Antibody recognition of the DNA polymerase III chi subunit

The target is the chi subunit of DNA polymerase III, the bacterial replicative polymerase, from Acidithiobacillaceae.

Target sequence: MPSASFYRLPANLLTATEQHRAVCRVVAKAWQVLGQVNILCRDEELAESMDDLLWTYQAGAFTPHGRDPQEPVCLYAGTDASVLRPAPALALVGLRELPGNLPDAARLLDFIPPDESGVADARQRYRILREAGYTIQTYTLEA

Starting antibody Fv: VH: QVQLQESGPGLVKPSQTLSLTCSFSGFSLSDLTLIAGWIRQPSGKGLEWLAYIIYDGDTTYNPSLKSRLTISKDTSKNQVSLKITSVTAADTAVYFCARIRAKSFKYWGQGTLVTVSS VL: DIQMTQSTSSLSASVGDRVTITCRASQRILMRLAWYQQKPGKAVKLLIYYGSILRSGVPSRFSGSGSGTDYTLTISSLQQEDFATYFCQQSYSYAWTFGQGTKLEIK

The two are predicted to dock like this:
């Protein structure tokens, strides 16, 4: 049964970079629990930022990541999920709409920005996934 | 657009401390993606990475030079600095600062020549 | 430390040639490899990172490939502005290192 988790990002995180740093904590937890995580970013600039943030977000943190499919956390840029290596989790970062060709076997990790347009986009993604038969849980991240 | 400009002394005497400053424009050192570093190149030779610093002040140094290097940042001046103590002629080089993305040196300054000579 | 070896220090070629520059790591580096272009009097340019990802704005005649310990930079049809020195760099270890450089000269 396909599943998704929606994470409401803290309202006090005013910049996209602060929000993406919070995403790194969720990705790191998913890696610890599930072993492999794909991250699909809207574009290459965001993939570079996530690469940097996963490296630097917390002193002493060791989240092995990169662009090579052998990495436990593997970063991709684009709007089409058909290119992703198999993994039990897929984090969707900075995408307004769901990507094409979502993998059936991956738990989706979705992030809800605190601004009005971000919330509206996330509601649309939520509705589409619910209508597609996903079991969905929603969480609020602490600052 | 991100621009970096090195500033240095030009000439330093042996045994003294070499101090370099890199001024950033188009990018704030308060950005959580800040990773900045220094590279040097002796005349006619290859590139040698020296150090980097990240937004929270954590630093990493080239192990062969670590005892003589200090990298720091001043967020209010938007500057990153490097000090090298006890310099010798072997420290004569062009010094570059850079902004690092995905562990690659994406944006480079033009470089500043430092000569160590008595 | 991971040693990066560019076995060719100088290479002569003509405009229009296909040129390949090689870089060998002393151990596997999981594609944590970048290529740089240096011209006299100019800022160093990042061309390729992660072994094969082309930096935005770099001409498509440049490409990177390789895996494990062996990596290559290819220029498919050499242009006048491509005569420069090319360096590889690994960032797999915490002690980042460069190859010695390969100077590409006009034949």
């Amino acid at each position: 049964m396909p599943s998704a988790s929606f994470y409401r990002l803290p309202a006090n995180l005013l910049t996209a970079t602060e929000q993406h740093r919070a995403v790194c904590r969720v990705v790191a937890k998913a890696w610890q629990v599930l072993g492999q995580v794909n991250i699909l970013c809207r574009d290459e600039e965001l993939a570079e930022s996530m690469d940097d943030l996963l490296w630097t977000y917390q002193a002493g943190a060791f989240t092995p990541h990169g662009r090579d499919p052998q990495e436990p956390v593997c970063l991709y840029a684009g709007t089409d999920a058909s290119v992703l290596r198999p993994a039990p989790a897929l984090a969707l970062v900075g995408l307004r709409e769901l990507p094409g060709n979502l993998p059936d076997a991956a738990r989706l990790l979705d992030f809800i920005p605190p601004d009005e347009s971000g919330v509206a986009d996330a509601r649309q993604r939520y509705r589409i996934l619910r209508e597609a038969g996903y079991t969905i849980q929603t969480y609020t991240l602490e600052a | 657009q991100v621009q970096l400009q090195e500033s240095g002394p030009g000439l330093v005497k042996p045994s003294q401390t070499l101090s370099l400053t890199c001024s950033f424009s188009g990018f704030s050192l308060s950005d959580l993606t800040l990773i900045a570093g220094w590279i040097r190149q002796p005349s006619g030779k290859g590139l040698e990475w020296l150090a980097y610093i990240i937004y929270d002040g954590d630093t990493t140094y080239n192990p062969s030079l670590k005892s003589r290097l200090t990298i720091s940042k001043d967020t209010s001046k938007n500057q990153v600095s490097l000090k090298i103590t006890s310099v010798t002629a072997a420290d004569t080089a062009v010094y570059f600062c850079a902004r690092i993305r995905a562990k690659s040196f994406k944006y480079w300054g033009q470089g500043t020549l430092v000569t160590v000579s008595s | 430390d991971i040693q990066m070896t560019q076995s060719t220090s100088s290479l002569s070629a003509s405009v229009g040639d296909r040129v390949t520059i090689t870089c060998r790591a002393s151990q596997r580096i999981l594609m944590r490899l970048a290529w740089y272009q240096q011209k006299p009097g100019k800022a160093v340019k990042l061309l390729i990172y992660y072994g094969s990802i082309l930096r935005s704005g770099v001409p498509s005649r440049f490409s990177g490939s390789g895996s494990g310990t062996d990596y290559t930079l290819t220029i498919s049809s050499l242009q006048q502005e491509d005569f420069a020195t090319y360096f590889c760099q690994q960032s797999y270890s915490y002690a980042w290192t460069f190859g010695q450089g390969t100077k590409l000269e006009i034949k």

The site centres on an acidic helix bearing E44, E45, E48, D51, D52 and W55, flanked by T17, E18 and R21 and by loop residues between A59 and E71. Antibody residues are marked VH or VL and numbered sequentially along each chain; unmarked residues are the target's. All structures and binding effects described here are computed predictions, not measurements. Each mutant is compared with its parent, the best design so far.

1. VL R32W is predicted to be strongly deleterious. The CDR-L1 arginine forms a salt bridge with D51 and a hydrogen bond to the H65 backbone, whereas the mutant cannot be placed reliably on the target. A broad, rigid indole may not fit between helix and loop.

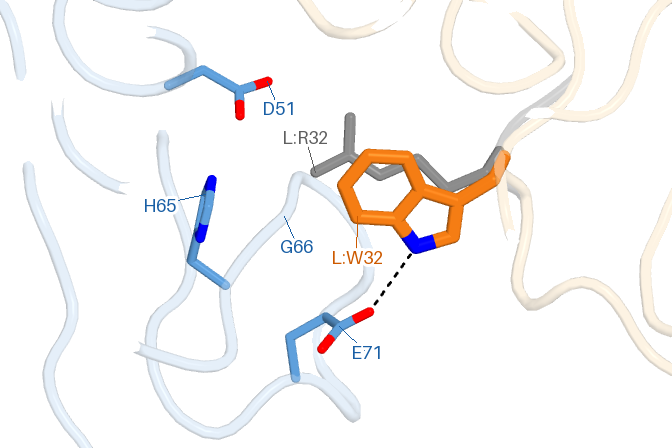
VL R32W near D51, H65 and E71, with the old side chain gray, the new one orange and target residues blue. Each close-up shows one of several predicted models, with close polar atoms joined by dashes; only those that persist from model to model count as bonds in the text.

2. VH L34F ranks higher and becomes the parent. Neither side chain at this CDR-H1 position touches the target consistently, so contacts do not explain the gain. Phenylalanine may support the loop from within.

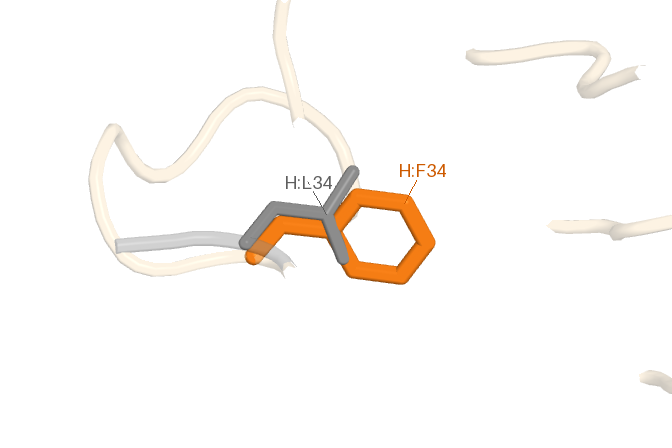
VH L34F, with no target residue close enough to draw.

3. With VH K103L, the modelled interaction gets much weaker. Both side chains lie against W55 from CDR-H3, but salt bridges from VH R101 to E48 and VL R32 to D51 disappear while CDR-H1 and CDR-H2 gain contacts. Losing an amine beside this acidic surface is plausibly costly.

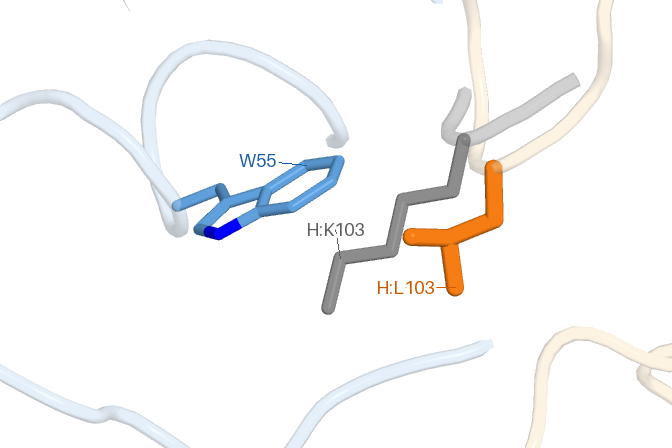
VH K103L beside W55.

4. VL R32D is predicted to be neutral and is not kept. Aspartate gives up the bonds to D51 and H65 and sits near the like-charged E71. Among other shifts, VH K103 picks up the H65 backbone, perhaps compensating. Positive charge at VL 32 appears dispensable, suggesting that tryptophan's difficulty is its bulk.

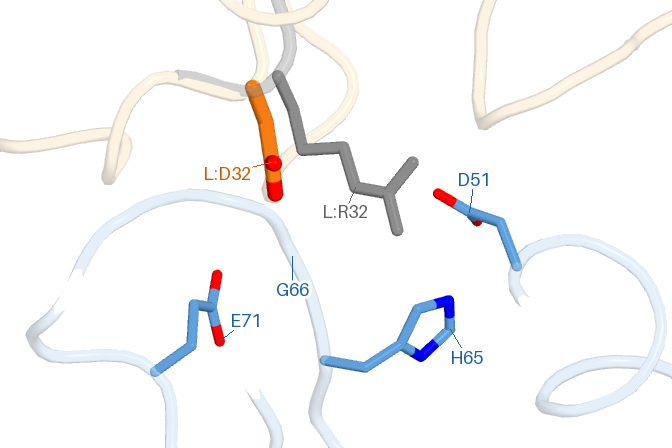
VL R32D near D51, H65 and E71.

5. The predicted effect of VH R101Y is strongly negative. This CDR-H3 arginine pairs with E45, E48 and D52 and hydrogen-bonds to S49. Tyrosine yields no dependable model of the complex, probably because a neutral ring cannot satisfy the clustered carboxylates.

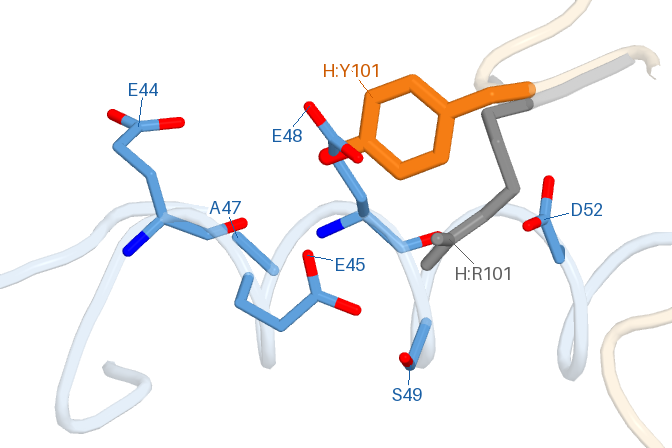
VH R101Y laid onto the parent's pose, near E45, E48, S49 and D52.

6. VH A102R ranks far lower. Alanine rests against D51 while its backbone hydrogen-bonds to D52; with arginine, the binding geometry becomes uncertain. CDR-H3 seems to approach the helix too closely here for a long side chain, even one of complementary charge.

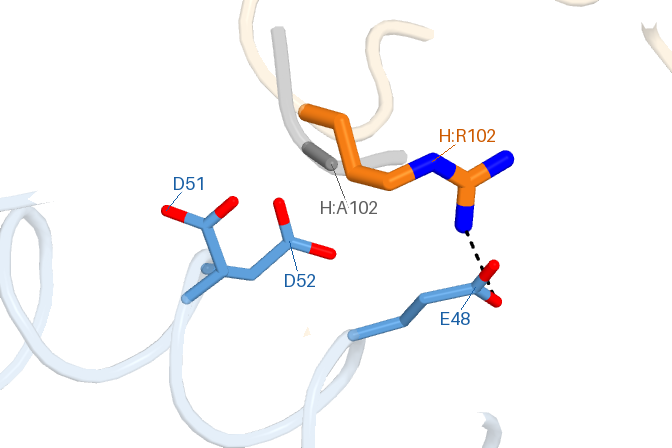
VH A102R near E48, D51 and D52.

7. VH K103Y is predicted to impair binding. The ring keeps the W55 contact and reaches H65, and some packing is gained elsewhere. However, VH R101 loses its bonds to E45 and S49, and VL R32 its bridge to D51. The added packing apparently does not repay the polar losses.

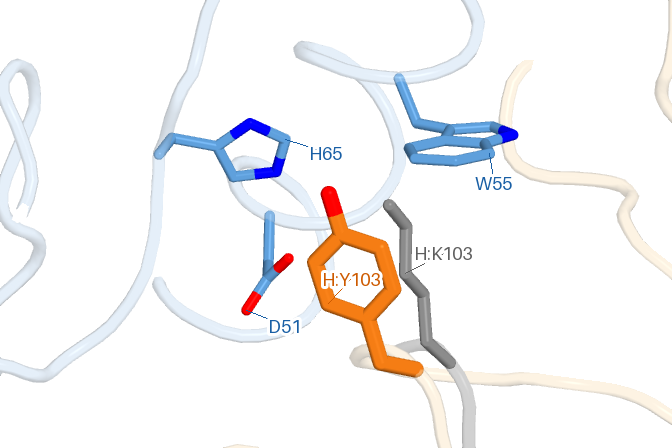
VH K103Y near D51, W55 and H65.

8. VH R101I makes the modelled interaction far weaker. Isoleucine only grazes E48 and D52, the arginine's salt bridges are gone, and VH A102 no longer rests on D51. A short hydrocarbon seems to lack both the reach and the charge for this patch.

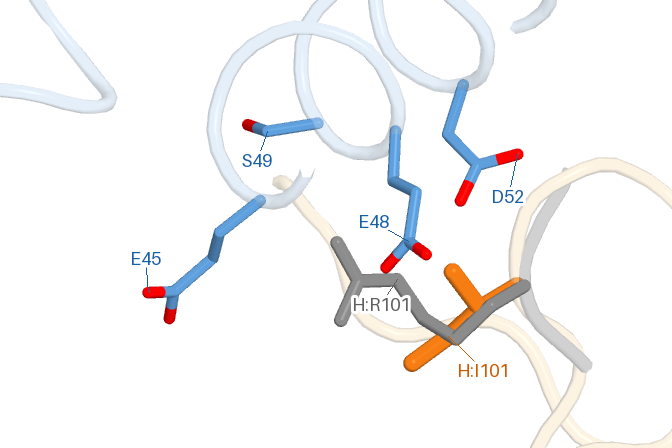
VH R101I near E45, E48, S49 and D52.

9. VH T33Y ranks lower. In the parent, this CDR-H1 threonine touches S49; tyrosine also meets T17 and L53 and hydrogen-bonds to H20, while CDR-H3 gains contacts with E45 and E48. These additions do not explain the decline, though accommodating the ring may impose strain.

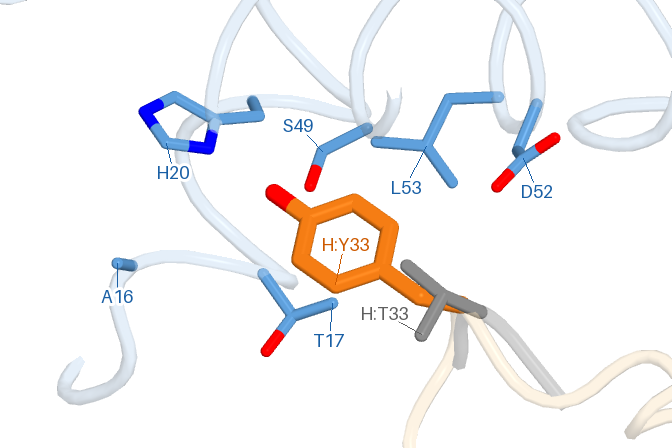
VH T33Y near T17, H20, S49 and L53.

10. VH L32V leaves predicted binding about the same, and the parent stays. Leucine in CDR-H1 covers T17 and E18, while the shorter valine reaches only T17. The E18 contact therefore seems to contribute little.

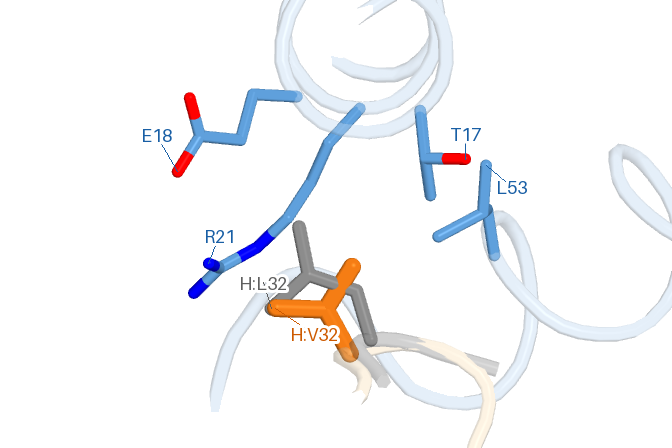
VH L32V near T17, E18, R21 and L53.

11. VH I35F is predicted to impair binding severely. Isoleucine fits against D52, W55 and T56, but phenylalanine retains only W55. Despite gains elsewhere, VH I100 loses W55 and VL R32 its bridge to D51. The larger ring probably disturbs the close fit around the target's tryptophan.

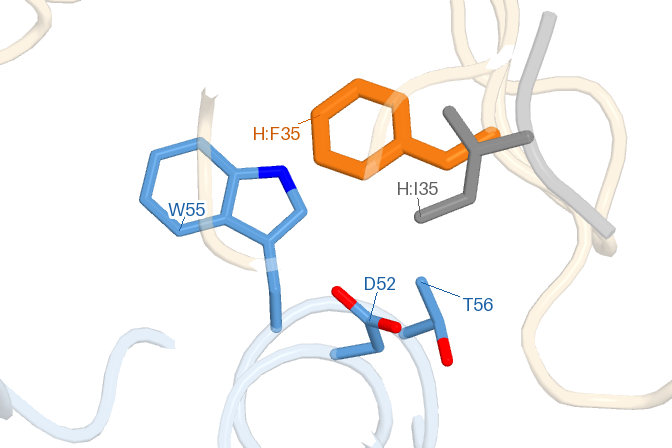
VH I35F near D52, W55 and T56.

12. For VL L30W, the predicted effect is negative. Leucine in CDR-L1 spans D68 and Q70, whereas tryptophan touches only Q70, and VL R32 switches from D51 to E71. The smaller side chain may follow the target loop more closely.

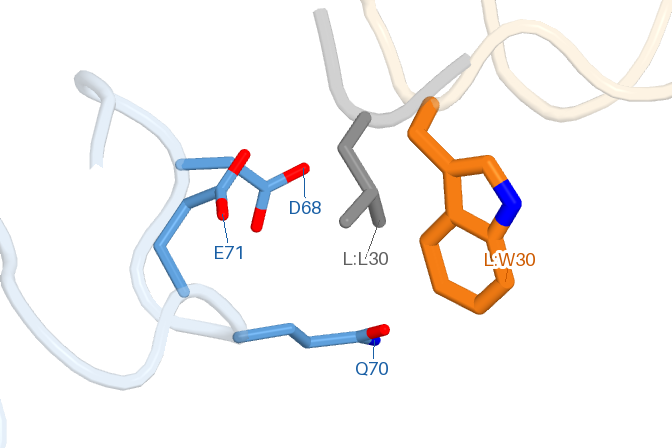
VL L30W near D68, Q70 and E71.

13. VH R101Q is predicted to be highly deleterious. Glutamine merely brushes D52, and VH A102 again loses its contact with D51. Since a polar amide, like the aromatic and aliphatic replacements, cannot stand in for arginine, charge combined with reach is the likely requirement.

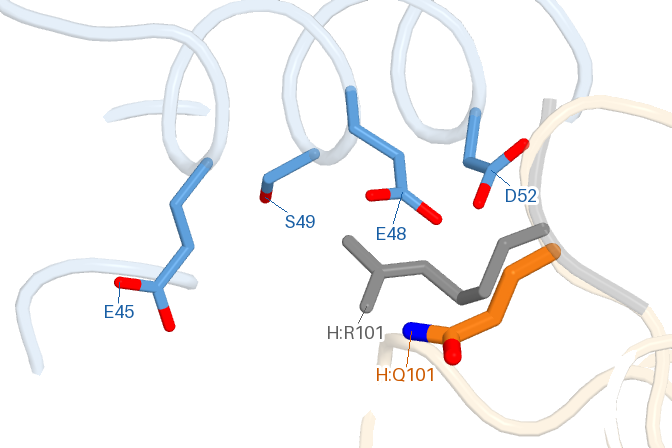
VH R101Q near E45, E48, S49 and D52.

14. VH D56S is predicted to improve binding and is carried forward with VH L34F. Neither residue at this CDR-H2 position makes a persistent target contact here, so the cause is unclear. Removing a negative charge may ease long-range repulsion from the acidic site.

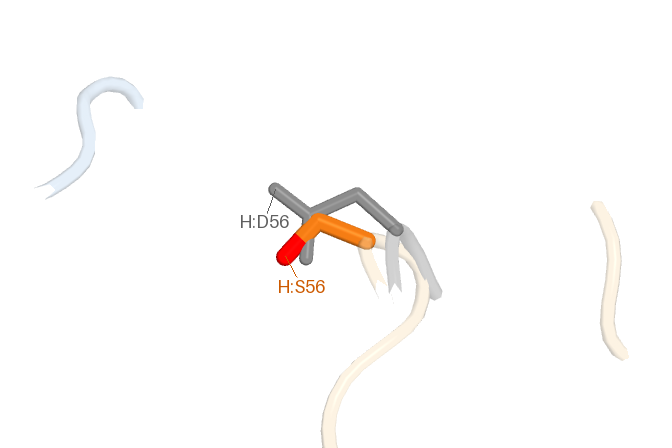
VH D56S, with no target residue close enough to draw.

15. With VH K103R, the modelled interaction gets weaker. Arginine preserves the charge and the W55 contact, while VH Y52 loses a hydrogen bond to W55 and VH T33 gains contact with L53. Charge alone seems insufficient; lysine's compact tip may fit better than a guanidinium group.

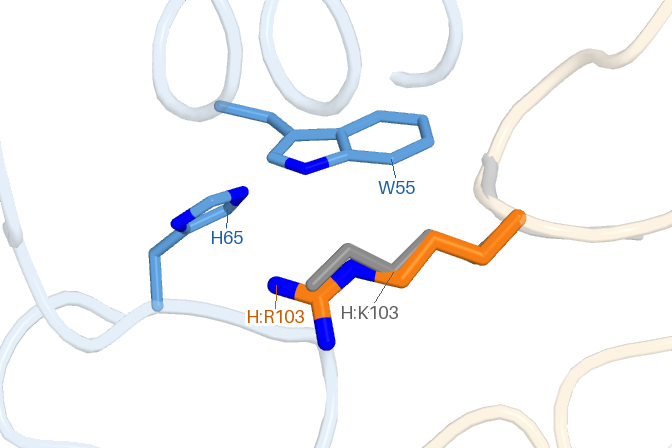
VH K103R near W55 and H65.

16. VL M31G has a positive predicted effect and joins the parent. Methionine in CDR-L1 leans on D68, which glycine scarcely reaches. Elsewhere, VH L32 gains a backbone hydrogen bond to T56 and VH T33 meets D52 and L53, while bonds from VH Y52 to W55, VH Y55 to R21 and VH R101 to E48 are lost. Removing the side chain may let the Fv settle differently.

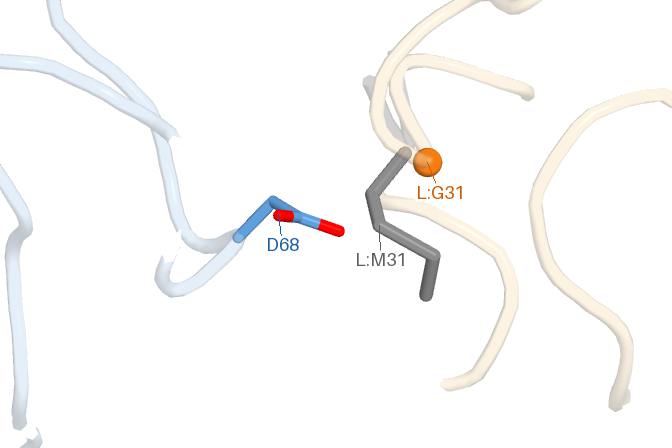
VL M31G beside D68.

17. VH L32I ranks level with the parent and is not retained. Isoleucine keeps T17, R21 and the backbone hydrogen bond to T56, exchanging E18 for L53. As with valine, the position seems tolerant of different aliphatic shapes.

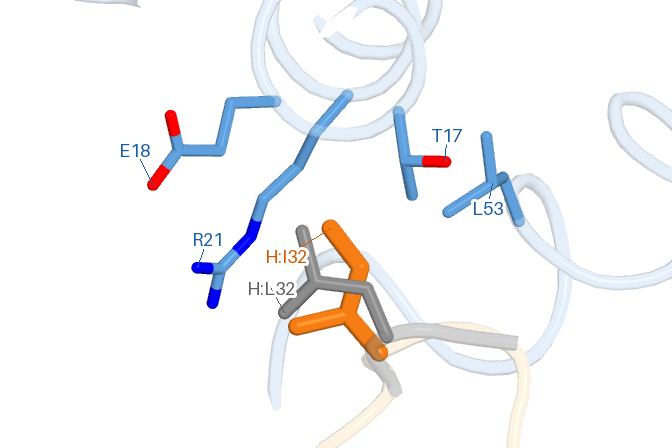
VH L32I near T17, E18, R21 and L53.

The best design combines VH L34F/D56S with VL M31G. It ranks far higher than the start, and its interface is modelled with confidence.

Final sequence: VH: QVQLQESGPGLVKPSQTLSLTCSFSGFSLSDLTFIAGWIRQPSGKGLEWLAYIIYSGDTTYNPSLKSRLTISKDTSKNQVSLKITSVTAADTAVYFCARIRAKSFKYWGQGTLVTVSS VL: DIQMTQSTSSLSASVGDRVTITCRASQRILGRLAWYQQKPGKAVKLLIYYGSILRSGVPSRFSGSGSGTDYTLTISSLQQEDFATYFCQQSYSYAWTFGQGTKLEIK

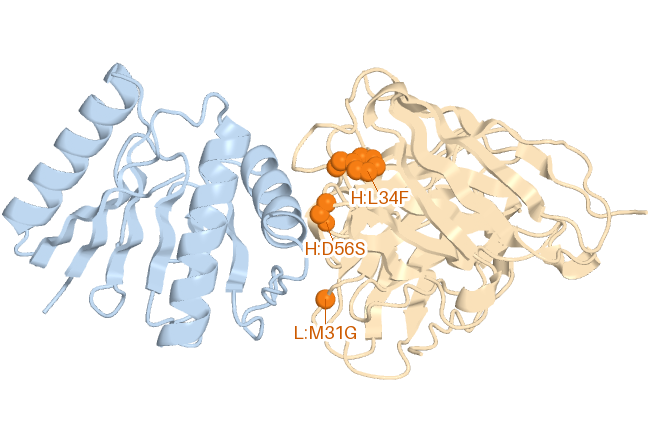
The final complex, with the target pale blue, the Fv pale orange, and VH L34F/D56S and VL M31G as orange spheres.

The predictions favor a binder that meets the acidic helix with well-placed positive charges from CDR-H3. In the final model, VH R101 pairs with E45 and D52, VH K103 with D51 and VH K106 with E48, and VH K103 also hydrogen-bonds to H65. Arginine at VH 101 and lysine at VH 103 outrank every replacement tried, and the alanine between them probably needs to stay small.

Around W55, the models favor a close hydrophobic fit from VH I35, VH Y52, VH I54, VH I100 and VL W96, although only the first was varied. VL Y49 and VL Y50 add hydrogen bonds to the helix's carboxylates. At the margins, VH 32 accepts leucine, valine or isoleucine, and VL 32 either arginine or aspartate. Phenylalanine at VH 34, serine at VH 56 (touching A59 in the final model) and glycine at VL 31 are preferred despite little direct contact.

The changes to avoid, by these predictions, are removing the charge at VH 101 or VH 103 and introducing bulky side chains at VH 33, VH 35, VH 102, VL 30 or VL 32, even where they add contacts.